Side-chain substitutions in an antibody Fv against ribosomal protein bS6

The starting design was an antibody Fv modelled against the small ribosomal subunit protein bS6 of Candidatus Gottesmanbacteria, lying across target helices and their adjoining loops. All structures and outcomes described here were computed from models of the interface, not measured. Residues are numbered sequentially along each chain, without an antibody numbering scheme.

Target: MRTYELMLIVRPEVSFTEKSAEEMIHTFVGAGEARVTSVTVWGKRPLAYPINKLTEGFYVVATLTSPALRSSDLEARAASDTNIVRFLLTLKA

Starting design: VH: QVQLVESGGGLIQPGGSLRLSCAASGFTISVYYMSWVRQAPGKGLEWVSVITLLGSTYYADSVKGRFTISRDNSKNTLYLQMNSLRAEDTAVYYCARIYQGPHSFGYWGQGTLVTVSS VL: QSALTQPPSASGSPGQSVTISCTGTSSDVVNFFFVSWYQQHPGKAPKLMIYEVSKRPSGVPDRFSGSKSGNTASLTVSGLQAEDEADYYCSSYAKSSSKHVFGGGTKLTVL

Predicted structure:
């Protein structure tokens, strides 16, 4: 079992409650592929640089546990979802 | 428990209009891709339309310009407005939600029949 | 433009394995990563059996498996049982057009 931090950045028009953010994170990572242990909505924040002409994004941060999370699957999912601007997956331990 | 319940099907004349509804429960529709898929009697599945989280909409060529997918997030309900109906639109219409990831339909309603006939 | 092509029928005896193919051009799918398989019994809604080529939803038995090679995805049903007699559809996603496509379906008969 490994612990990951996921930062998901969605289009700034999208607004989440804590509950709906948790639902989106579960769908993105796959409940059978990872367990979500916490979700925190950071909300609308400036991007460090423009992405697809966006200067802001809606930030959600999650802590995950998984035996072997496949970032290539997450990359494919993000690339095909017009609402996802970017994600960052960091191995913690 | 995830549930999808379609309604609004019926008999309509060619050129008519009909609005289908899909009442969703057990999840929040605004954070999932939602789709309509139809099946003509004795035929295969045909994708009709999808709506994304931001409300972007995409359509099969056979319905583009005539059908409109929409949602009411406060009612947790998906809609399909069908205008300028034709005989070839006769089908059972299914409401579907993605499973995991954006392009696989894991949850389906029971379907509602639309018959377009003179 | 190009459709997903499935054989119209397939058959096998109880306990055997059957493989159903789904073939498209490389332009019909986004790297063929989003291939899904659906089972449909008469009068029922489709049921997702395989997603993202080879992943099984919760509750789908492991005798259903998926794979791909080039422009062909395959659904393999091992240990055939009578209840596996149904129609099977593949589907994929074409990112360039943001459209989904279904194959024409395969009627699986258990002899």
């Amino acid at each position: 079992m490994r612990t990951y931090e996921l930062m998901l950045i969605v289009r700034p028009e999208v607004s989440f409650t804590e509950k709906s953010a948790e639902e989106m994170i579960h769908t993105f990572v796959g409940a059978g592929e990872a367990r979500v242990t916490s979700v925190t909505v950071w909300g609308k924040r400036p991007l460090a640089y423009p992405i697809n002409k966006l200067t802001e994004g809606f930030y959600v941060v999650a802590t995950l546990t998984s035996p072997a999370l496949r970032s290539s699957d997450l990359e494919a999912r993000a690339a095909s979802d017009t609402n996802i601007v970017r994600f960052l997956l960091t191995l913690k331990a | 428990q995830v549930q999808l319940v379609e309604s609004g099907g019926g008999l309509i004349q060619p050129g008519g209009s009909l609005r289908l509804s899909c009442a969703a429960s057990g999840f929040t529709i605004s954070v999932y891709y939602m789709s309509w898929v139809r099946q003509a009697p004795g035929k295969g599945l045909e994708w009709v339309s999808v709506i994304t989280l931001l409300g972007s909409t995409y359509y099969a060529d056979s319905v583009k310009g005539r059908f409109t997918i929409s949602r009411d997030n406060s009612k947790n309900t998906l809609y399909l407005q069908m205008n300028s109906l034709r005989a070839e639109d006769t089908a059972v219409y299914y409401c579907a939600r993605i499973y995991q990831g954006p392009h696989s339909f894991g949850y389906w309603g029971q379907g509602t029949l639309v018959t377009v006939s003179s | 433009q190009s459709a997903l092509t499935q054989p119209p029928s397939a058959s096998g005896s109880p306990g055997q394995s059957v493989t159903i193919s789904c073939t498209g051009t490389s332009s019909d799918v986004v790297n063929f990563f989003f291939v899904s398989w659906y089972q449909q019994h008469p009068g029922k809604a489709p049921k997702l059996m395989i997603y993202e080529v080879s992943k099984r939803p919760s509750g789908v038995p492991d005798r259903f498996s998926g794979s791909k090679s080039g422009n062909t995805a395959s659904l393999t049903v091992s240990g055939l049982q009578a209840e596996d007699e149904a129609d099977y559809y593949c589907s994929s996603y074409a990112k360039s057009s943001s459209k989904h496509v279904f194959g024409g379906g395969t009627k699986l008969t258990v002899l």

Heavy-chain CDR-H1 lay along the target helix carrying Glu23 and Thr27, while CDR-H2 covered target Arg11, Glu13, Val14 and Phe16. CDR-H3 reached from target Thr27 to Arg77 and Ser80. The light chain met target Ala76 and a charged patch formed by target Glu33, Asp73 and Arg77. Each candidate was compared with the baseline, the best design up to that point.

The first candidate was heavy-chain Gly101Ser + light-chain Lys95Gln. The glycine had formed a backbone-to-backbone hydrogen bond with target Thr27, and the lysine had bonded to the backbone of target Ala79. Predicted binding was weaker, and no reliable pose emerged. A serine side chain may have crowded the close backbone approach, although the loss of the lysine could also have mattered.

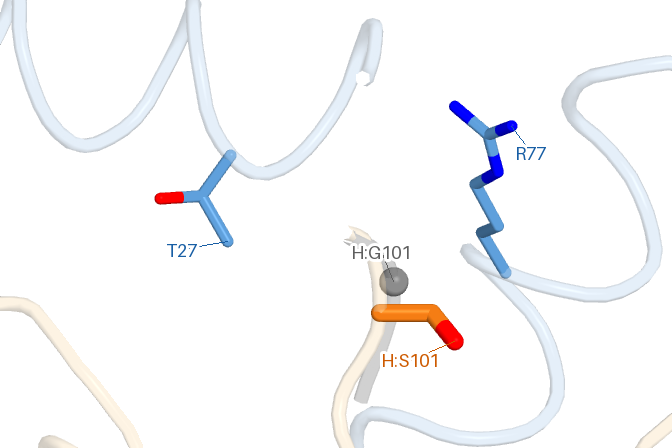
Heavy-chain Gly101Ser near target Thr27 and Arg77, with the old side chain in gray, the new one in orange and target residues in blue. Dashes in these pictures mark polar contacts in a single prediction; the description keeps to bonds found in a majority of the models.

Heavy-chain Gln100Met + His103Phe replaced two polar CDR-H3 residues. The glutamine had touched target Gly30 and bonded to the backbone of Ala31, while the histidine had hydrogen-bonded to target Ser80. Predicted affinity fell, and the model could not place the Fv with confidence. Neither new side chain could reproduce those hydrogen bonds, a plausible cause.

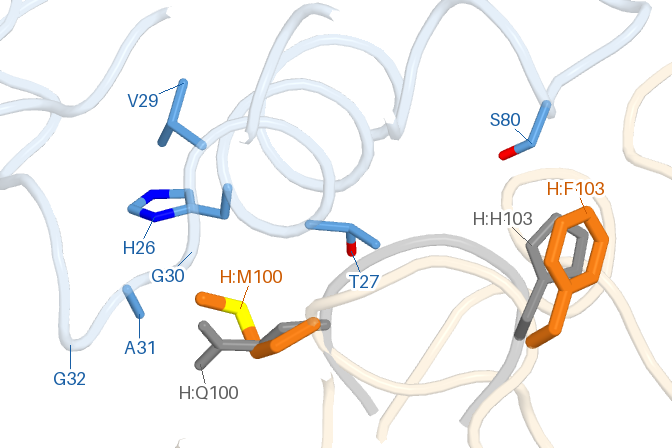
Heavy-chain Gln100Met + His103Phe, overlaid on the earlier pose, with target Gly30, Ala31 and Ser80.

In light-chain Phe33Arg + Pro57Leu, the phenylalanine had rested against target Asp73 and Ala76, and the proline had made no stable contact. This candidate was predicted to bind more tightly and became the baseline. The arginine kept the Ala76 contact and formed a salt bridge with Asp73, while the leucine remained off the interface. Elsewhere, light-chain Tyr51 gained a hydrogen bond to target Glu33, and heavy-chain Gln100 lost its contacts with target Gly30 and Ala31. A positive charge probably suited the acidic neighbour, but the two substitutions were not tested separately.

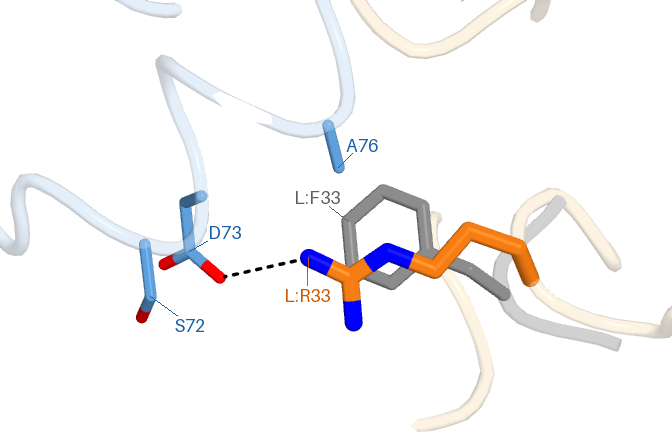
Light-chain Phe33Arg beside target Ser72, Asp73 and Ala76.

Heavy-chain Tyr33Glu + His103Ile altered a tyrosine hydrogen-bonded to target Asp81 and Asn83 and the histidine bonded to target Ser80. The pair was expected to reduce affinity sharply. No dependable pose was found. Glutamate would bring a negative charge toward Asp81, and isoleucine cannot hydrogen-bond through its side chain, so either could have been responsible.

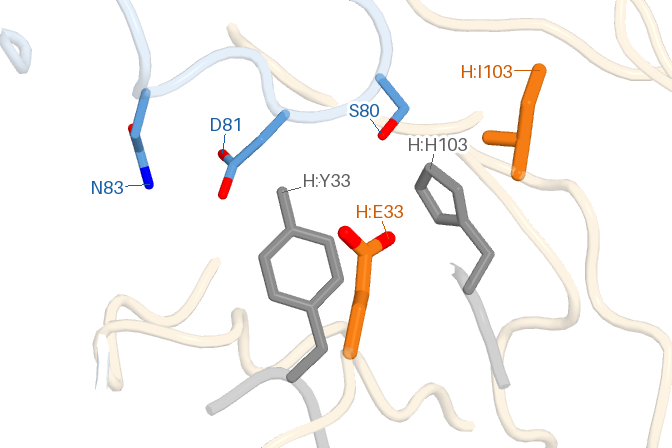
Heavy-chain Tyr33Glu + His103Ile with target Ser80, Asp81 and Asn83.

Next came heavy-chain Tyr32Thr + light-chain Arg33Tyr. The tyrosine had lain against target Glu23 and hydrogen-bonded to it, and the arginine had contacted target Asp73 and Ala76. Predicted affinity was much lower, and the placement of the Fv was uncertain. Losing a broad ring on one side of the interface and a complementary charge on the other may both have contributed.

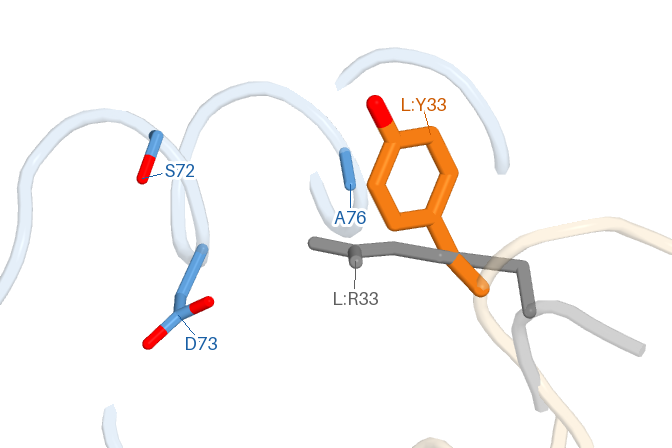
Light-chain Arg33Tyr near target Ser72, Asp73 and Ala76.

Heavy-chain Gln100Ile was tested alone, at a position where the baseline glutamine leaned on target Thr27. Predicted affinity rose substantially, and the substitution was carried forward. The isoleucine packed against target Gly30 and Arg77. Beside it, heavy-chain Tyr99 gained a hydrogen bond to the backbone of target Gly32, and heavy-chain Gly101 recovered its backbone bond to target Thr27. A branched nonpolar side chain probably fitted this space better and helped seat the whole loop. The gain came even though light-chain Arg33 lost its salt bridge to target Asp73.

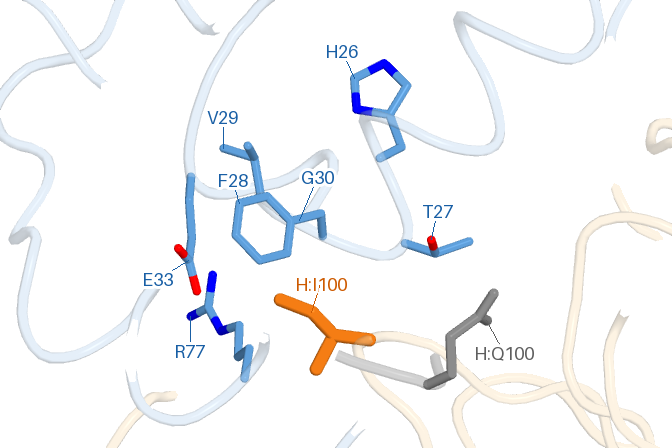
Heavy-chain Gln100Ile, with the old binder overlaid on the new pose, among target Thr27, Phe28, Gly30 and Arg77.

Light-chain Arg33Asp + Phe34Tyr changed adjacent CDR-L1 residues. Both had touched target Ala76, and the phenylalanine had also met target Ser80. The candidate was predicted to bind far more weakly and had no well-defined pose. Aspartate may have been repelled by nearby target Asp73, or the added hydroxyl may have fitted poorly against the helix.

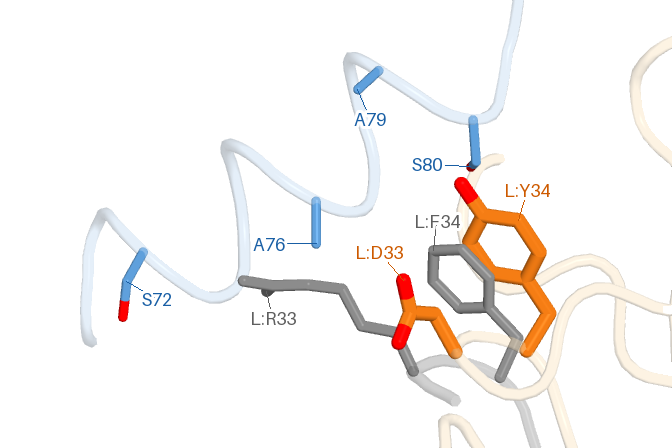
Light-chain Arg33Asp + Phe34Tyr with target Ser72, Ala76, Ala79 and Ser80.

Heavy-chain Phe27Asn + Leu53Asn involved residues with only glancing contacts, the phenylalanine with target Glu23 and the leucine with target Met24 and Asn83. Predicted binding was much weaker, with no reliable pose. Such light contacts did not explain the loss. The phenylalanine may instead have supported the shape of CDR-H1, as it often does in antibodies.

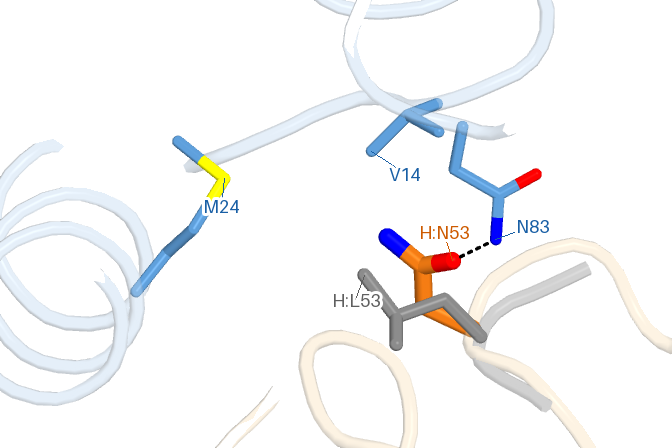
Heavy-chain Leu53Asn near target Val14, Met24 and Asn83.

Light-chain Phe34Trp + Glu52Phe placed larger rings at two sites. The phenylalanine had covered target Ala76 and Ser80, and the glutamate had formed a salt bridge with target Arg77 while lying near target Glu33 and Asp73. Predicted affinity fell steeply, and the complex could not be modelled with confidence. Crowding and the missing salt bridge were both plausible causes.

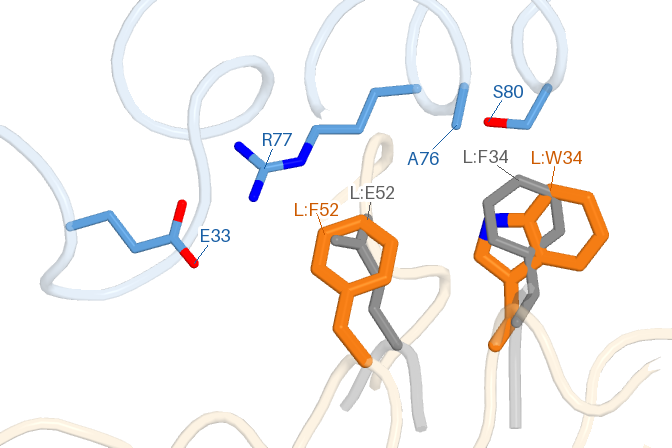
Light-chain Phe34Trp + Glu52Phe with target Glu33, Ala76, Arg77 and Ser80.

Heavy-chain Val31Gly + Ile100Gln removed a valine that touched target Phe16 and Glu23 and reverted the isoleucine lying against target Gly30 and Arg77. The combination was expected to reduce affinity greatly, and it yielded no trustworthy pose. This agreed with the earlier preference for isoleucine over glutamine, leaving the valine's share unresolved.

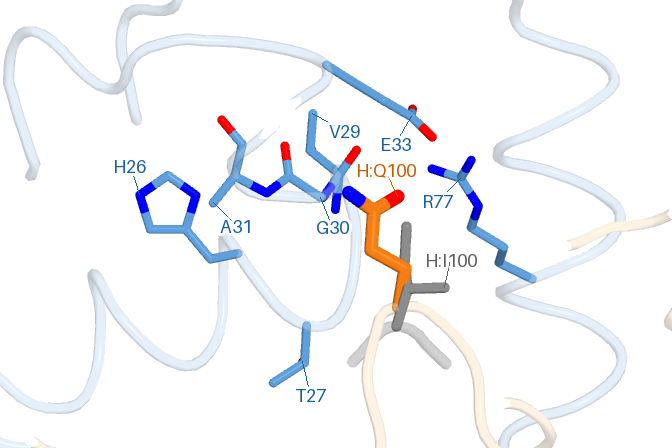
Heavy-chain Ile100Gln, overlaid on the earlier pose, with target Thr27, Gly30 and Arg77.

In heavy-chain Tyr32Phe + Ile98Leu, the tyrosine had packed against target Glu23 and Thr27 and hydrogen-bonded to Glu23, whereas the isoleucine had no lasting contact. Predicted affinity was higher, and both substitutions entered the baseline. The phenylalanine retained the packing without the hydrogen bond, suggesting that the ring mattered more than the hydroxyl. The leucine made no stable contact either, and the contacts did not explain the gain.

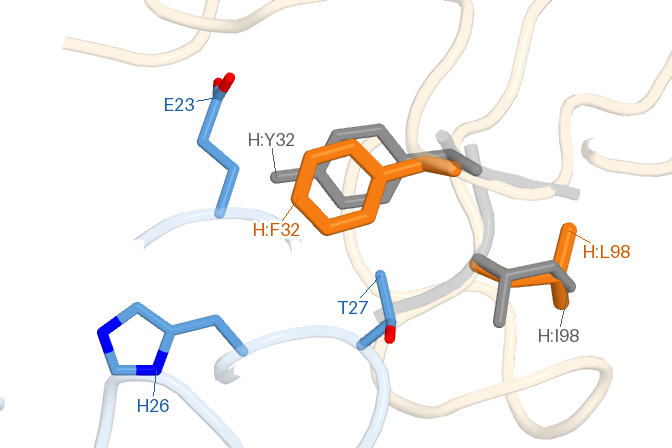
Heavy-chain Tyr32Phe + Ile98Leu with target Glu23, His26 and Thr27.

Heavy-chain Leu53Ile + light-chain Phe34Ile replaced a leucine touching target Asn83 and a phenylalanine spanning target Ala76, Arg77 and Ser80. Binding was predicted to be much weaker. Heavy-chain Ile53 contacted target Val14 and Met24 instead, but light-chain Ile34 no longer held steady contact. Heavy-chain Ile100 also came away from target Phe28 and Gly30. The shorter light-chain residue probably could not reach the helix, though the heavy-chain substitution may also have shifted the fit.

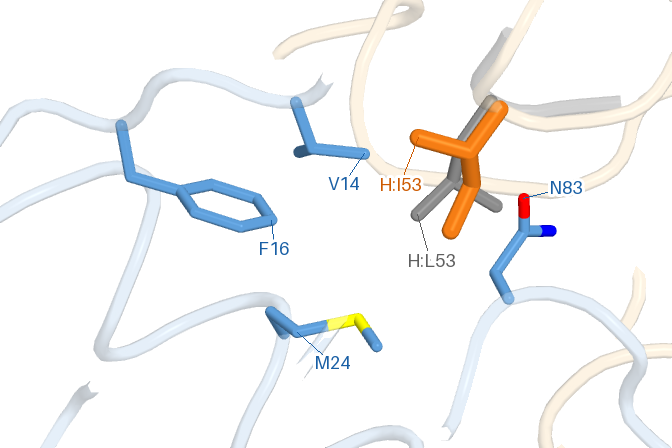
Heavy-chain Leu53Ile among target Val14, Phe16, Met24 and Asn83.

Light-chain Glu52Lys alone reversed the charge of the residue that paired with target Arg77 and sat near target Glu33 and Asp73. Predicted affinity dropped sharply, and no convincing pose remained. Although two acidic target residues were close, the pairing with Arg77 appeared to matter more, and a lysine would be expected to repel that arginine.

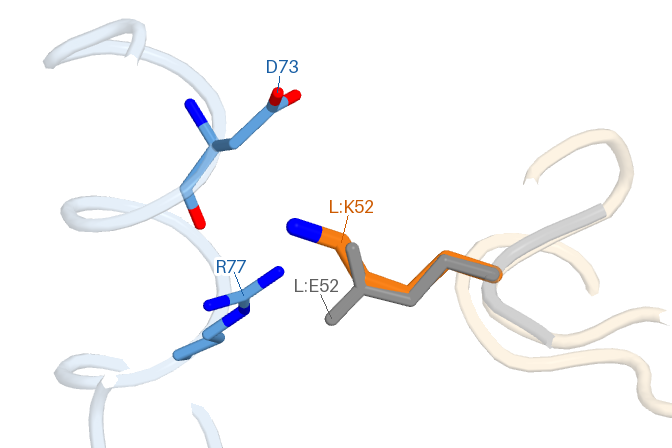
Light-chain Glu52Lys, overlaid on the earlier pose, with target Asp73 and Arg77.

Heavy-chain Phe32Gln + Tyr33Thr exchanged both CDR-H1 rings, the first of which had covered target Glu23 and Thr27 and the second of which had packed against and bonded to target Asp81. The candidate was predicted to bind far more weakly. The glutamine hydrogen-bonded to Thr27, while the threonine made no persistent contact. The new bond apparently could not compensate for the lost aromatic packing and the lost link to Asp81.

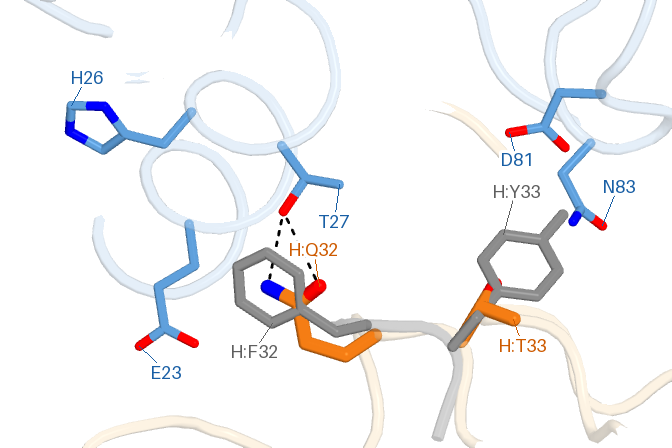
Heavy-chain Phe32Gln + Tyr33Thr with target Glu23, Thr27, Asp81 and Asn83.

Heavy-chain Phe32Gly + Gly101Ser changed the ring over target Glu23 and Thr27 and the glycine bonded to the Thr27 backbone. Predicted affinity was far lower. Heavy-chain Gly32 lost contact, and heavy-chain Ser101 only grazed target Thr27 and Arg77, without the backbone bond. Heavy-chain Tyr99 also lost its bond to target Gly32. Both substitutions probably loosened the hold on the same helix.

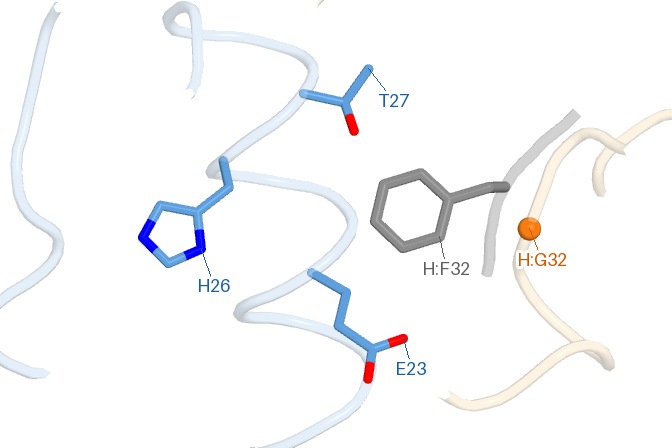
Heavy-chain Phe32Gly beside target Glu23, His26 and Thr27.

Heavy-chain Phe32Leu + light-chain Phe34His replaced the phenylalanines lying on target Glu23 and Thr27 and on target Ala76, Arg77 and Ser80, respectively. Predicted binding was much weaker. The leucine kept only Thr27 and the histidine only Ser80, and heavy-chain Ile100 again lost target Phe28 and Gly30. The smaller side chains seemed to cover too little of either helix.

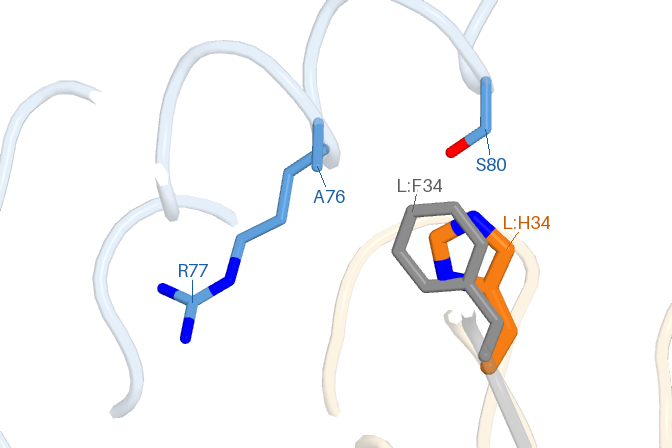
Light-chain Phe34His with target Ala76, Arg77 and Ser80.

The best design overall carried heavy-chain Tyr32Phe + Ile98Leu + Gln100Ile and light-chain Phe33Arg + Pro57Leu. It was predicted to bind far more tightly than the starting design, and its interface was modelled with confidence.

Final design: VH: QVQLVESGGGLIQPGGSLRLSCAASGFTISVFYMSWVRQAPGKGLEWVSVITLLGSTYYADSVKGRFTISRDNSKNTLYLQMNSLRAEDTAVYYCARLYIGPHSFGYWGQGTLVTVSS VL: QSALTQPPSASGSPGQSVTISCTGTSSDVVNFRFVSWYQQHPGKAPKLMIYEVSKRLSGVPDRFSGSKSGNTASLTVSGLQAEDEADYYCSSYAKSSSKHVFGGGTKLTVL

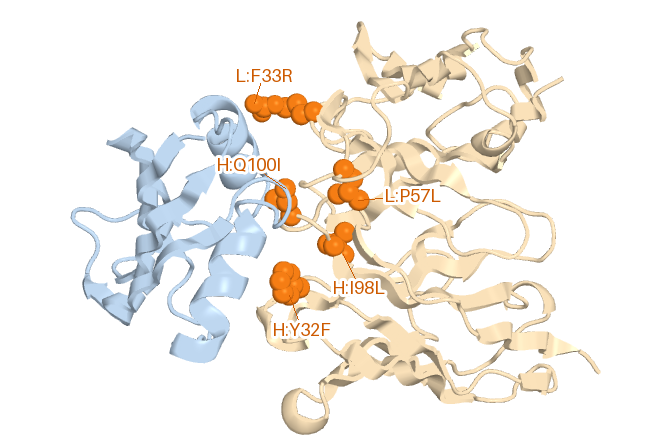
The final complex, with the target in pale blue, the binder in pale orange and side chains that differ from the start as orange spheres.

For this target, the predictions favored a branched nonpolar residue at heavy-chain position 100, against target Phe28, Gly30 and Arg77, and an acidic residue at light-chain position 52, paired with target Arg77. These were the preferences supported by single substitutions. Paired substitutions pointed to phenylalanine at heavy-chain position 32 and light-chain position 34, each covering a target helix, and to glycine at heavy-chain position 101 for a close approach to target Thr27. They also favored keeping heavy-chain Tyr33 and His103 as hydrogen-bond partners for target Asp81 and Ser80. Arginine was favored at light-chain position 33, although its salt bridge did not persist. The predictions argued against shrinking the interface rings, enlarging light-chain Phe34, adding negative charge near target Asp73 or Asp81, and placing a positive charge opposite target Arg77 at light-chain position 52.